# Fitting a Nanobody to a Salmonid C2 Domain

The target is a C2 domain-containing protein from Salmoninae, possibly a single domain of a longer chain, and the binder is a nanobody of 115 residues. Every structure and outcome here is computed, so even a plausible effect on binding is a prediction rather than a measurement.

Target sequence: MGEIKVALKKEVKQEGDQLILEVLQCRNITYKFKSPDHLPDLYVKLYVVNVATQKRIIKKKTRVCRHDREPSFNETFRFSLNPTGHSLQLFLVSNGGKFMKKTLIGEAYIWLDKVDMRKRVVSWHKLLVSSTHNQS

Starting design: QVQLVESGGGLVQAGGSLRLSCAASGFTVSGRIAAWYRQAPGKEREWVAAISPDGSSTKYADSVKGRFTISRDNAKNTVYLQMNSLKPEDTAVYYCYVLTFEGYWGQGTQVTVSA

Modelled complex:
């Protein structure tokens, strides 16, 4: 389905840890839009999730990148939390306009406990085929 | 259609073992976080275990640590929970959960542990 590029860093501060997430860009989006020449409006909806409870504790979204099949968002999100025990859910969404349904294009899941974030780490993550694909 | 089906529950004496299976259809578990929850009658659903997308990392609730093991076989599109040294307080309906946009739950499988 494509890939999403993110950067992760943990900053240790006197008042507690911060998780810094940069949502950078997508590439190789192979989703079959309505026509082959369609240039979608895309954004990323993201959640920080507590792994033990699977509760979505924080929700954010990027700006919409208009008319672009390979969006670059380059947005930074800061969370006042210890990344240990949390995961990220990233959803690539197509905005179909004011009279059109939003379409979930792909899903990415990042397990933060296994990531060494002492220095900024940049990685590509697979966008999985959406489980709601083909819903009207 | 998307479906998660748990199996392997039953009646077992304290100290015994059971292996639960959760088979997914209509979507792929590979690359997704998966978990097991349980719910005893009159109680809130509680988390039991979780496993990373590639199976390399796991987490457990303190009440089951050292006794239960979560695993996955991505080629079979299946998640497992091995339950050893079962106690009566482990009696519950056990639910599989695979992380998707909608958050799909299985139907549950009953585990009953007799004294």

Residues are numbered sequentially along each chain, not by an antibody convention. The starting design lays its binding loops, the CDRs, across the target's strands and neighbouring loops. In CDR1, Arg32 pairs with the target's Glu107. CDR2 gathers around the target's Trp111 and forms salt bridges with Asp113 and Lys114, while CDR3 spreads over the target's Arg56, Gln89, Phe91, Tyr109 and Ser131. The framework joins in too, with Tyr37 and Trp47 against the target loop from Ala52 to Gln54.

Each step alters the binder and is compared with the working design, the best found up to that point.

## 1. Arginine 32 to tyrosine

Besides its salt bridge with Glu107, the binder's Arg32 rests on the target's Tyr109 and Leu128 and hydrogen-bonds to Tyr109 and the Val129 backbone. Once it becomes tyrosine, the predicted interaction is severely undermined, and the change is discarded.

No reliable bound arrangement emerges. Tyrosine has neither arginine's positive charge nor its flexible reach, so it probably cannot serve this mixed acidic and hydrophobic patch.

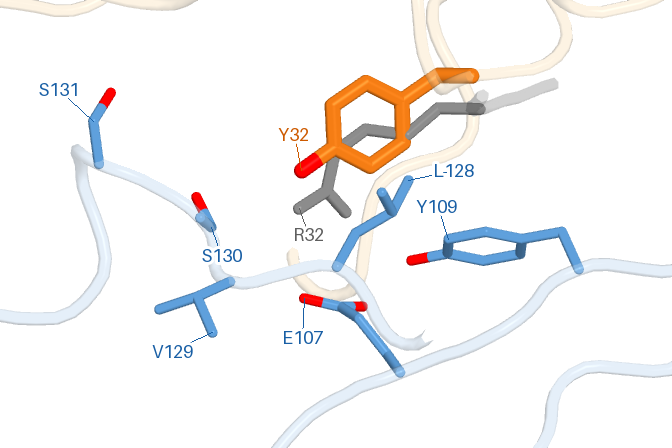
Arginine 32 to tyrosine near Glu107, Tyr109, Leu128 and Val129, with the old side chain gray, the new one orange and target residues blue. Dashes in these pictures mark polar contacts in a single prediction; some don't hold up in repeat predictions, and the text doesn't count them.

## 2. Alanine 50 to phenylalanine

The binder's Ala50 sits against the target's Trp111. Phenylalanine here appears highly detrimental to predicted binding and is not kept.

The complex cannot be placed with confidence. Aromatic rings often pair well, but a space that suits a methyl group may be too tight for a ring.

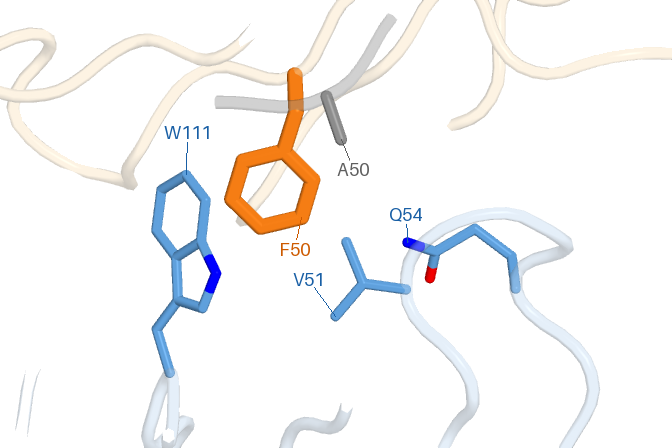
Alanine 50 to phenylalanine, with the target's Val51, Gln54 and Trp111.

## 3. Threonine 100 to valine

The binder's Thr100 leans on the target's Ser131. With valine, the computed effect is a large decrease in binding, so threonine stays.

Val100 leaves Ser131 and forms a backbone hydrogen bond to the target's Gln89. Elsewhere, the binder's Ser57 loses Trp111 and its Glu102 loses Thr132. Replacing a hydroxyl with a methyl preserves shape but may unsettle how the loop sits.

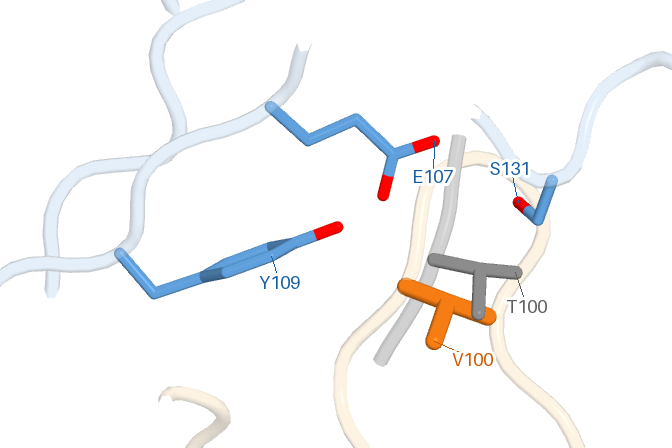
Threonine 100 to valine, with the target's Glu107, Tyr109 and Ser131.

## 4. Threonine 58 to serine and lysine 59 to arginine

The binder's Thr58 makes no lasting contact, whereas Lys59 touches the target's Val51 and Trp111 and pairs with Asp113. This variant is predicted to be a stronger binder and becomes the working design.

Arg59 retains those partners and also reaches the target's Gly85, while Ser58 only grazes Trp111. CDR3 gives up its contacts from Glu102 to Thr132 and from Tyr104 to Ser131. Arginine's broad, flat charged group may suit an aspartate beside an aromatic ring, although the two changes cannot be credited separately.

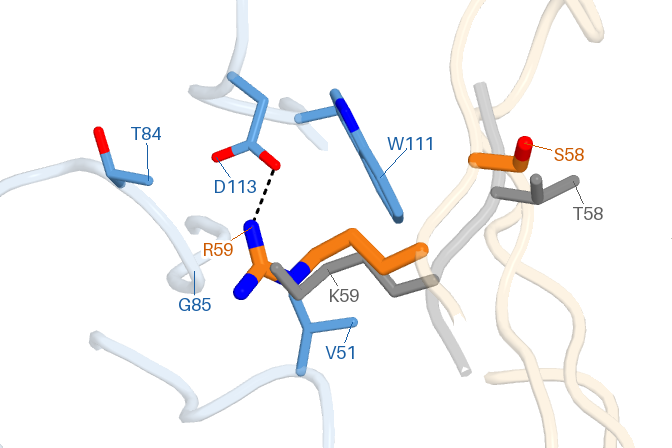
Threonine 58 to serine and lysine 59 to arginine, with the target's Val51, Gly85, Trp111 and Asp113.

## 5. Isoleucine 51 to valine and serine 57 to arginine

The binder's Ile51 scarcely meets the target's Trp111; Ser57 hydrogen-bonds to that residue and lies against both it and Lys114. In the model, the pair leaves the binder far worse at binding, and both changes are dropped.

Val51 remains peripheral. Arg57 touches Trp111 without the hydrogen bond or the Lys114 contact, and the binder's Tyr104 gains a hydrogen bond to Ser131. A bulky positive side chain near Lys114 may be unwelcome, but valine could also disturb the loop's support.

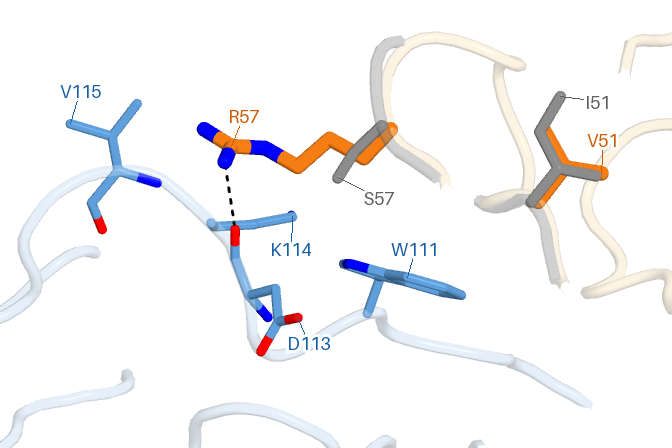
Isoleucine 51 to valine and serine 57 to arginine, with the target's Trp111, Asp113 and Lys114.

## 6. Serine 56 to aspartate

The binder's Ser56 just brushes the target's Lys114. Given aspartate, the nanobody is expected to bind about as before, and the working design stands.

Asp56 is equally remote and forms no salt bridge. Opposite charges at a wet edge of an interface probably offer little unless they are held together.

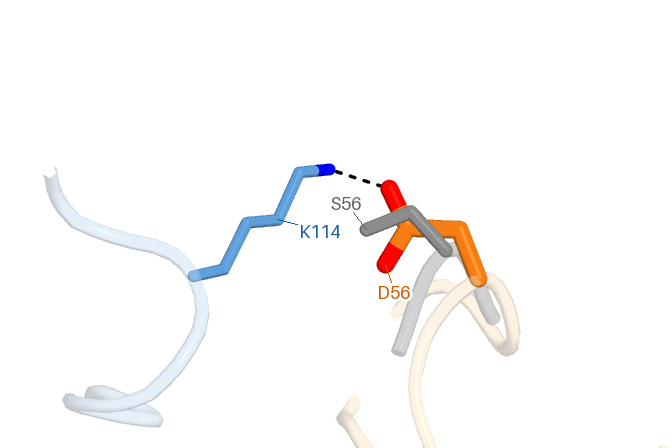
Serine 56 to aspartate, with the target's Lys114.

## 7. Glycine 31 to serine

The binder's Gly31 makes only glancing contact with the target's Tyr109 and Leu128. Once serine replaces it, the modelled interaction is greatly weakened, so glycine remains.

Ser31 settles on Leu128, and the binder's Tyr104 gains packing and a hydrogen bond with Ser131. These additions do not explain the loss. Glycine may permit a backbone shape that positions the neighbouring Arg32.

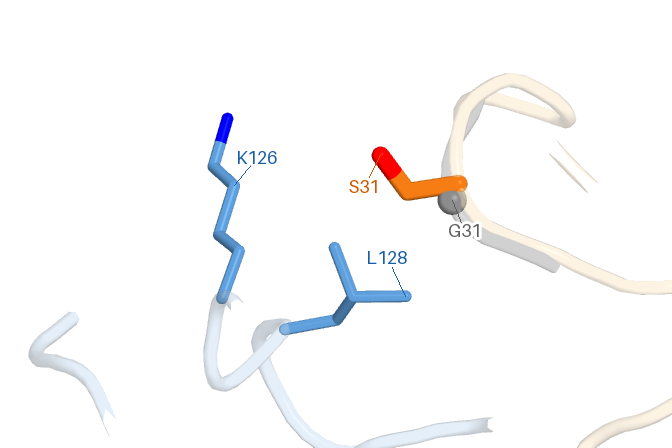
Glycine 31 to serine, with the target's Lys126 and Leu128.

## 8. Serine 30 to glycine and serine 57 to glycine

The binder's Ser30 lies at the fringe of the target's Leu128, while Ser57 still engages Trp111 and Lys114. The double change appears beneficial to predicted binding and is carried forward.

Gly30 stays marginal and Gly57 hardly reaches Trp111, but the binder's Tyr104 now rests on Ser131 and hydrogen-bonds to its backbone. Either glycine might let its loop settle more comfortably. Serine 57's hydrogen bond is evidently dispensable here, so its loss alone is an unlikely explanation for step 5.

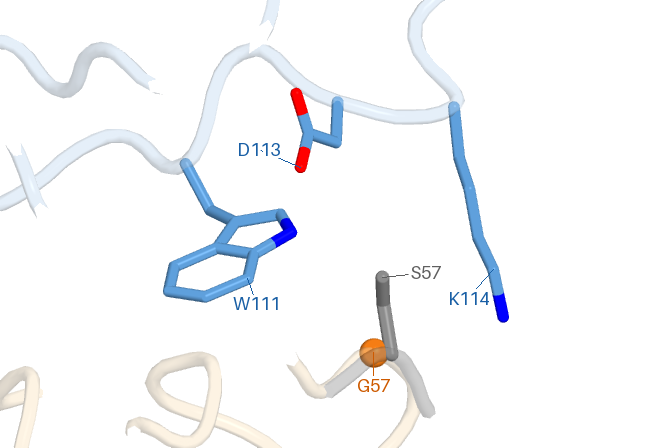
Serine 57 to glycine, with the target's Trp111, Asp113 and Lys114.

## 9. Phenylalanine 101 to alanine

The binder's Phe101 lies against the target's Phe91 and Leu104, and its backbone hydrogen-bonds to Arg56 and Tyr109. With alanine, computed binding increases, and the change joins the working design.

Ala101 keeps only Arg56 and Phe91, while the binder's Thr100 gains a backbone hydrogen bond to Gln89. That bond also appears in step 3, so it is no guarantee of improvement. Removing the ring may allow CDR3 to seat with less strain.

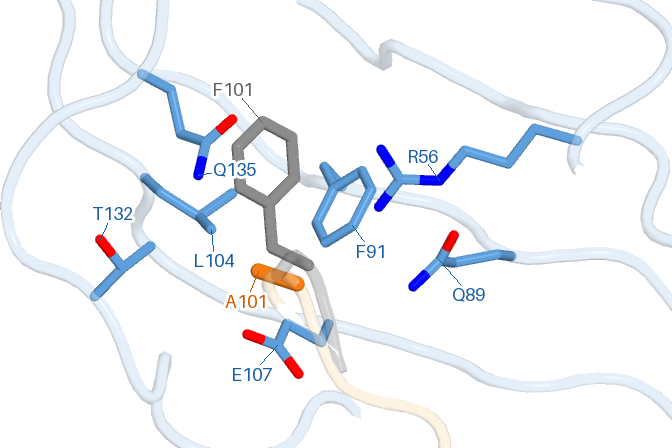
Phenylalanine 101 to alanine, with the target's Arg56, Gln89, Phe91 and Leu104.

## 10. Leucine 99 to glutamate and threonine 100 to aspartate

The binder's Leu99 rests on the target's Gln89 and Tyr109, and the Thr100 backbone bonds to Gln89. The resulting variant is predicted to bind more weakly than the working design and is set aside.

Glu99 hydrogen-bonds to Gln54 and Gln89 and touches Tyr109, Asp100 bonds to Ser131, and the binder's Val2 also reaches Ser131. However, Asp100 comes close to the target's Glu107. Repulsion, together with the cost of stripping water from charged groups, plausibly outweighs the new bonds.

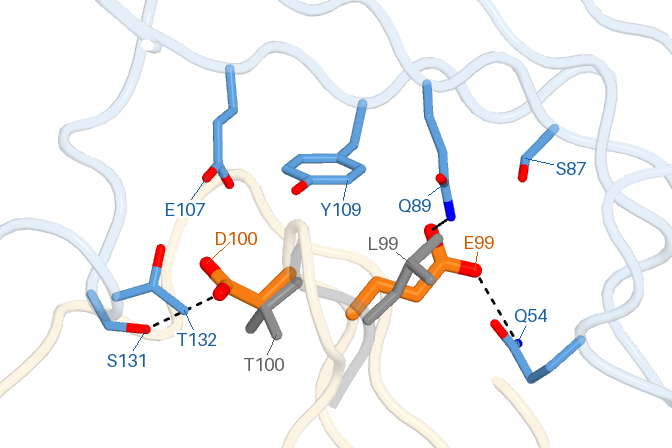
Leucine 99 to glutamate and threonine 100 to aspartate, with the target's Gln54, Gln89, Glu107, Tyr109 and Ser131.

## 11. Serine 52 to aspartate

The binder's Ser52 nestles against the target's Trp111. In the model, aspartate leaves the binder much poorer at binding, and serine is retained.

Asp52 still touches Trp111 and forms a salt bridge with Lys114, which also engages the binder's Asp54 and Ser56. These favorable-looking contacts do not account for the result. Confining a charge beside the tryptophan ring may cost more than the pairing returns.

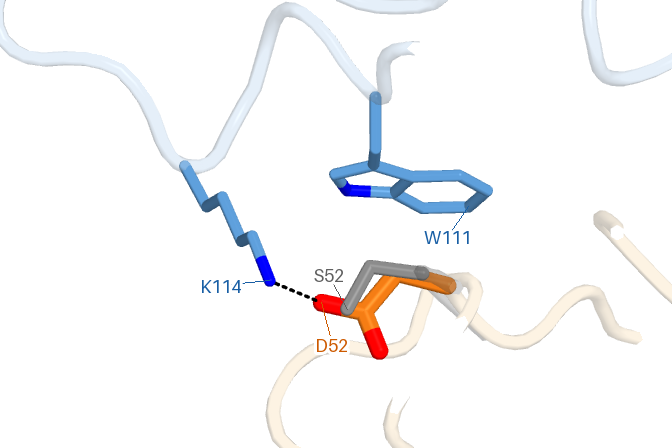
Serine 52 to aspartate, with the target's Trp111 and Lys114.

## 12. Alanine 50 to threonine and arginine 59 to leucine

The binder's Ala50 touches the target's Trp111, while Arg59 covers Gly85, Trp111 and Asp113, forming a salt bridge with the last. Carrying both changes, the nanobody is expected to bind much as before, so neither is adopted.

Thr50 adds packing and a hydrogen bond with the target's Val51, the bond going to its backbone. Leu59 touches Trp111 and Asp113 without a salt bridge. The binder's Tyr37 and Leu99 also gain contacts. Gains and losses may cancel, and position 50 seems to accept modest growth in this setting.

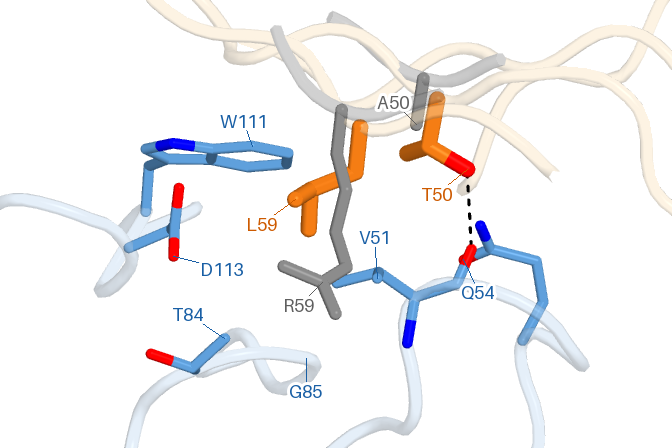
Alanine 50 to threonine and arginine 59 to leucine, with the target's Val51, Gly85, Trp111 and Asp113.

## 13. Glycine 31 to serine and threonine 100 to asparagine

The binder's Gly31 skims the target's Tyr109 and Leu128, and Thr100 holds its backbone bond to Gln89. Once both are replaced, the predicted interaction is sharply undermined, and the pair is rejected.

Ser31 again meets Leu128 and Asn100 preserves the backbone bond, but the binder's Leu99 loses Gln89. Serine 31 alone is damaging in step 7 and may suffice to explain this result, leaving asparagine's effect uncertain.

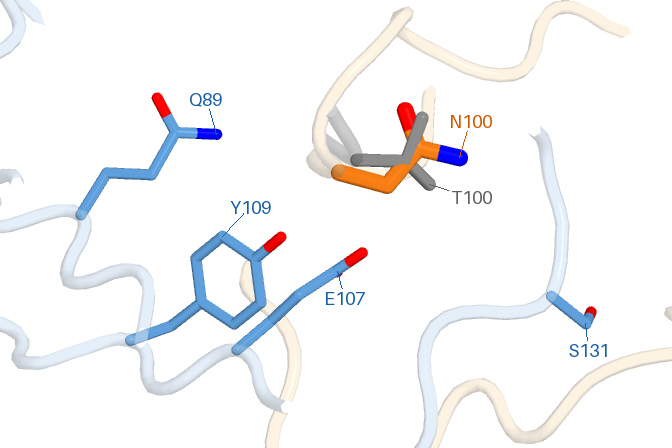
Threonine 100 to asparagine, with the target's Gln89, Glu107, Tyr109 and Ser131.

## 14. Isoleucine 33 to serine

The binder's Ile33 spans the target's Tyr109 and Trp111. Serine appears strongly detrimental to modelled binding, so isoleucine stays.

Ser33 hydrogen-bonds to Trp111 but no longer fills the space against the rings. The binder's Pro53 gains contact with Trp111, and Arg59 loses its packing on Asp113. A small polar group is probably a poor substitute for hydrophobic bulk here.

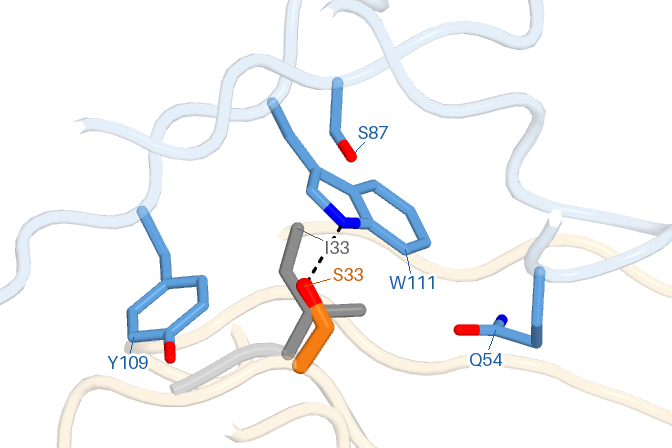
Isoleucine 33 to serine, with the target's Tyr109 and Trp111.

## 15. Isoleucine 51 to glutamate and serine 52 to arginine

The binder's Ile51 is marginal to the target's Trp111, whereas Ser52 presses against it. With both changes, computed binding falls steeply, and the working design is left unchanged.

No dependable docking results. Arginine may crowd Trp111 and repel Lys114, while glutamate may disrupt a position that usually faces the nanobody's core; their effects cannot be separated.

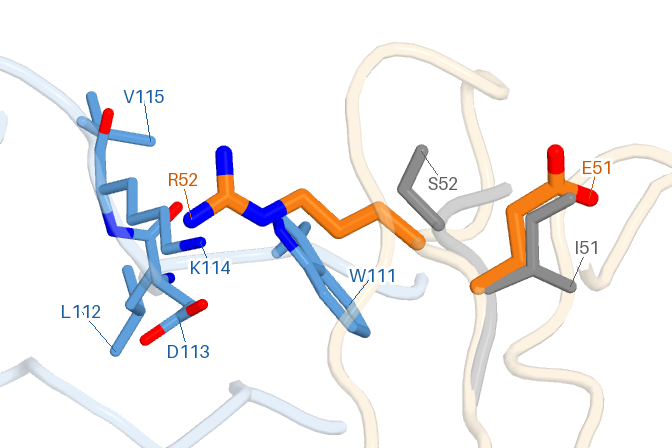
Isoleucine 51 to glutamate and serine 52 to arginine, laid onto the earlier design's pose beside the target's Trp111, Asp113 and Lys114.

## The resulting design

The best design is the one reached in step 9, with Gly30, Gly57, Ser58, Arg59 and Ala101. It is predicted to bind far better than the starting design, and its interface is modelled with confidence.

Final design: QVQLVESGGGLVQAGGSLRLSCAASGFTVGGRIAAWYRQAPGKEREWVAAISPDGSGSRYADSVKGRFTISRDNAKNTVYLQMNSLKPEDTAVYYCYVLTAEGYWGQGTQVTVSA

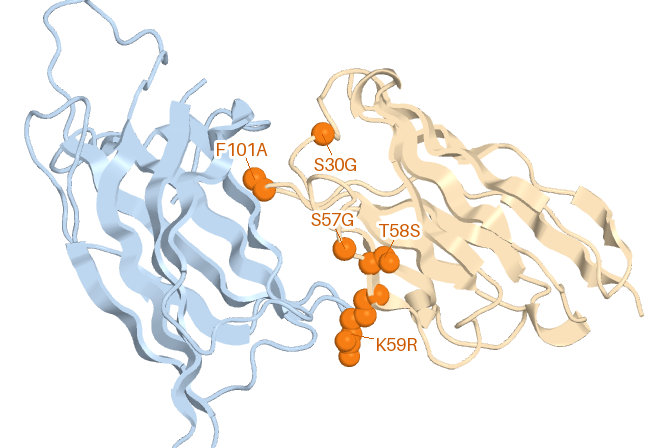
The final complex, with the target pale blue, the binder pale orange and side chains that differ from the start as orange spheres.

## What this target wants

The predictions favor a binder fitted closely around the target's Tyr109 and Trp111. On the binder, this means hydrophobic bulk at Ile33 and small, uncharged side chains at 50 and 52. Arg32 supplies a long positive side chain for the target's Glu107. Arg59 suits Trp111 and Asp113, although leucine is tolerated when paired with Thr50.

In the binder's loops, the predictions favor glycine at 31, glycines at 30 and 57 taken together, and Leu99, Thr100 and a small Ala101 along the target's Gln89 and Phe91. They disfavor a large ring at 50, charge at 52, and acidic residues at 99 and 100 together, near the target's Glu107. Added hydrogen bonds and salt bridges repeatedly accompany weaker predicted binding, so fit and chemical surroundings appear to matter more than an extra contact.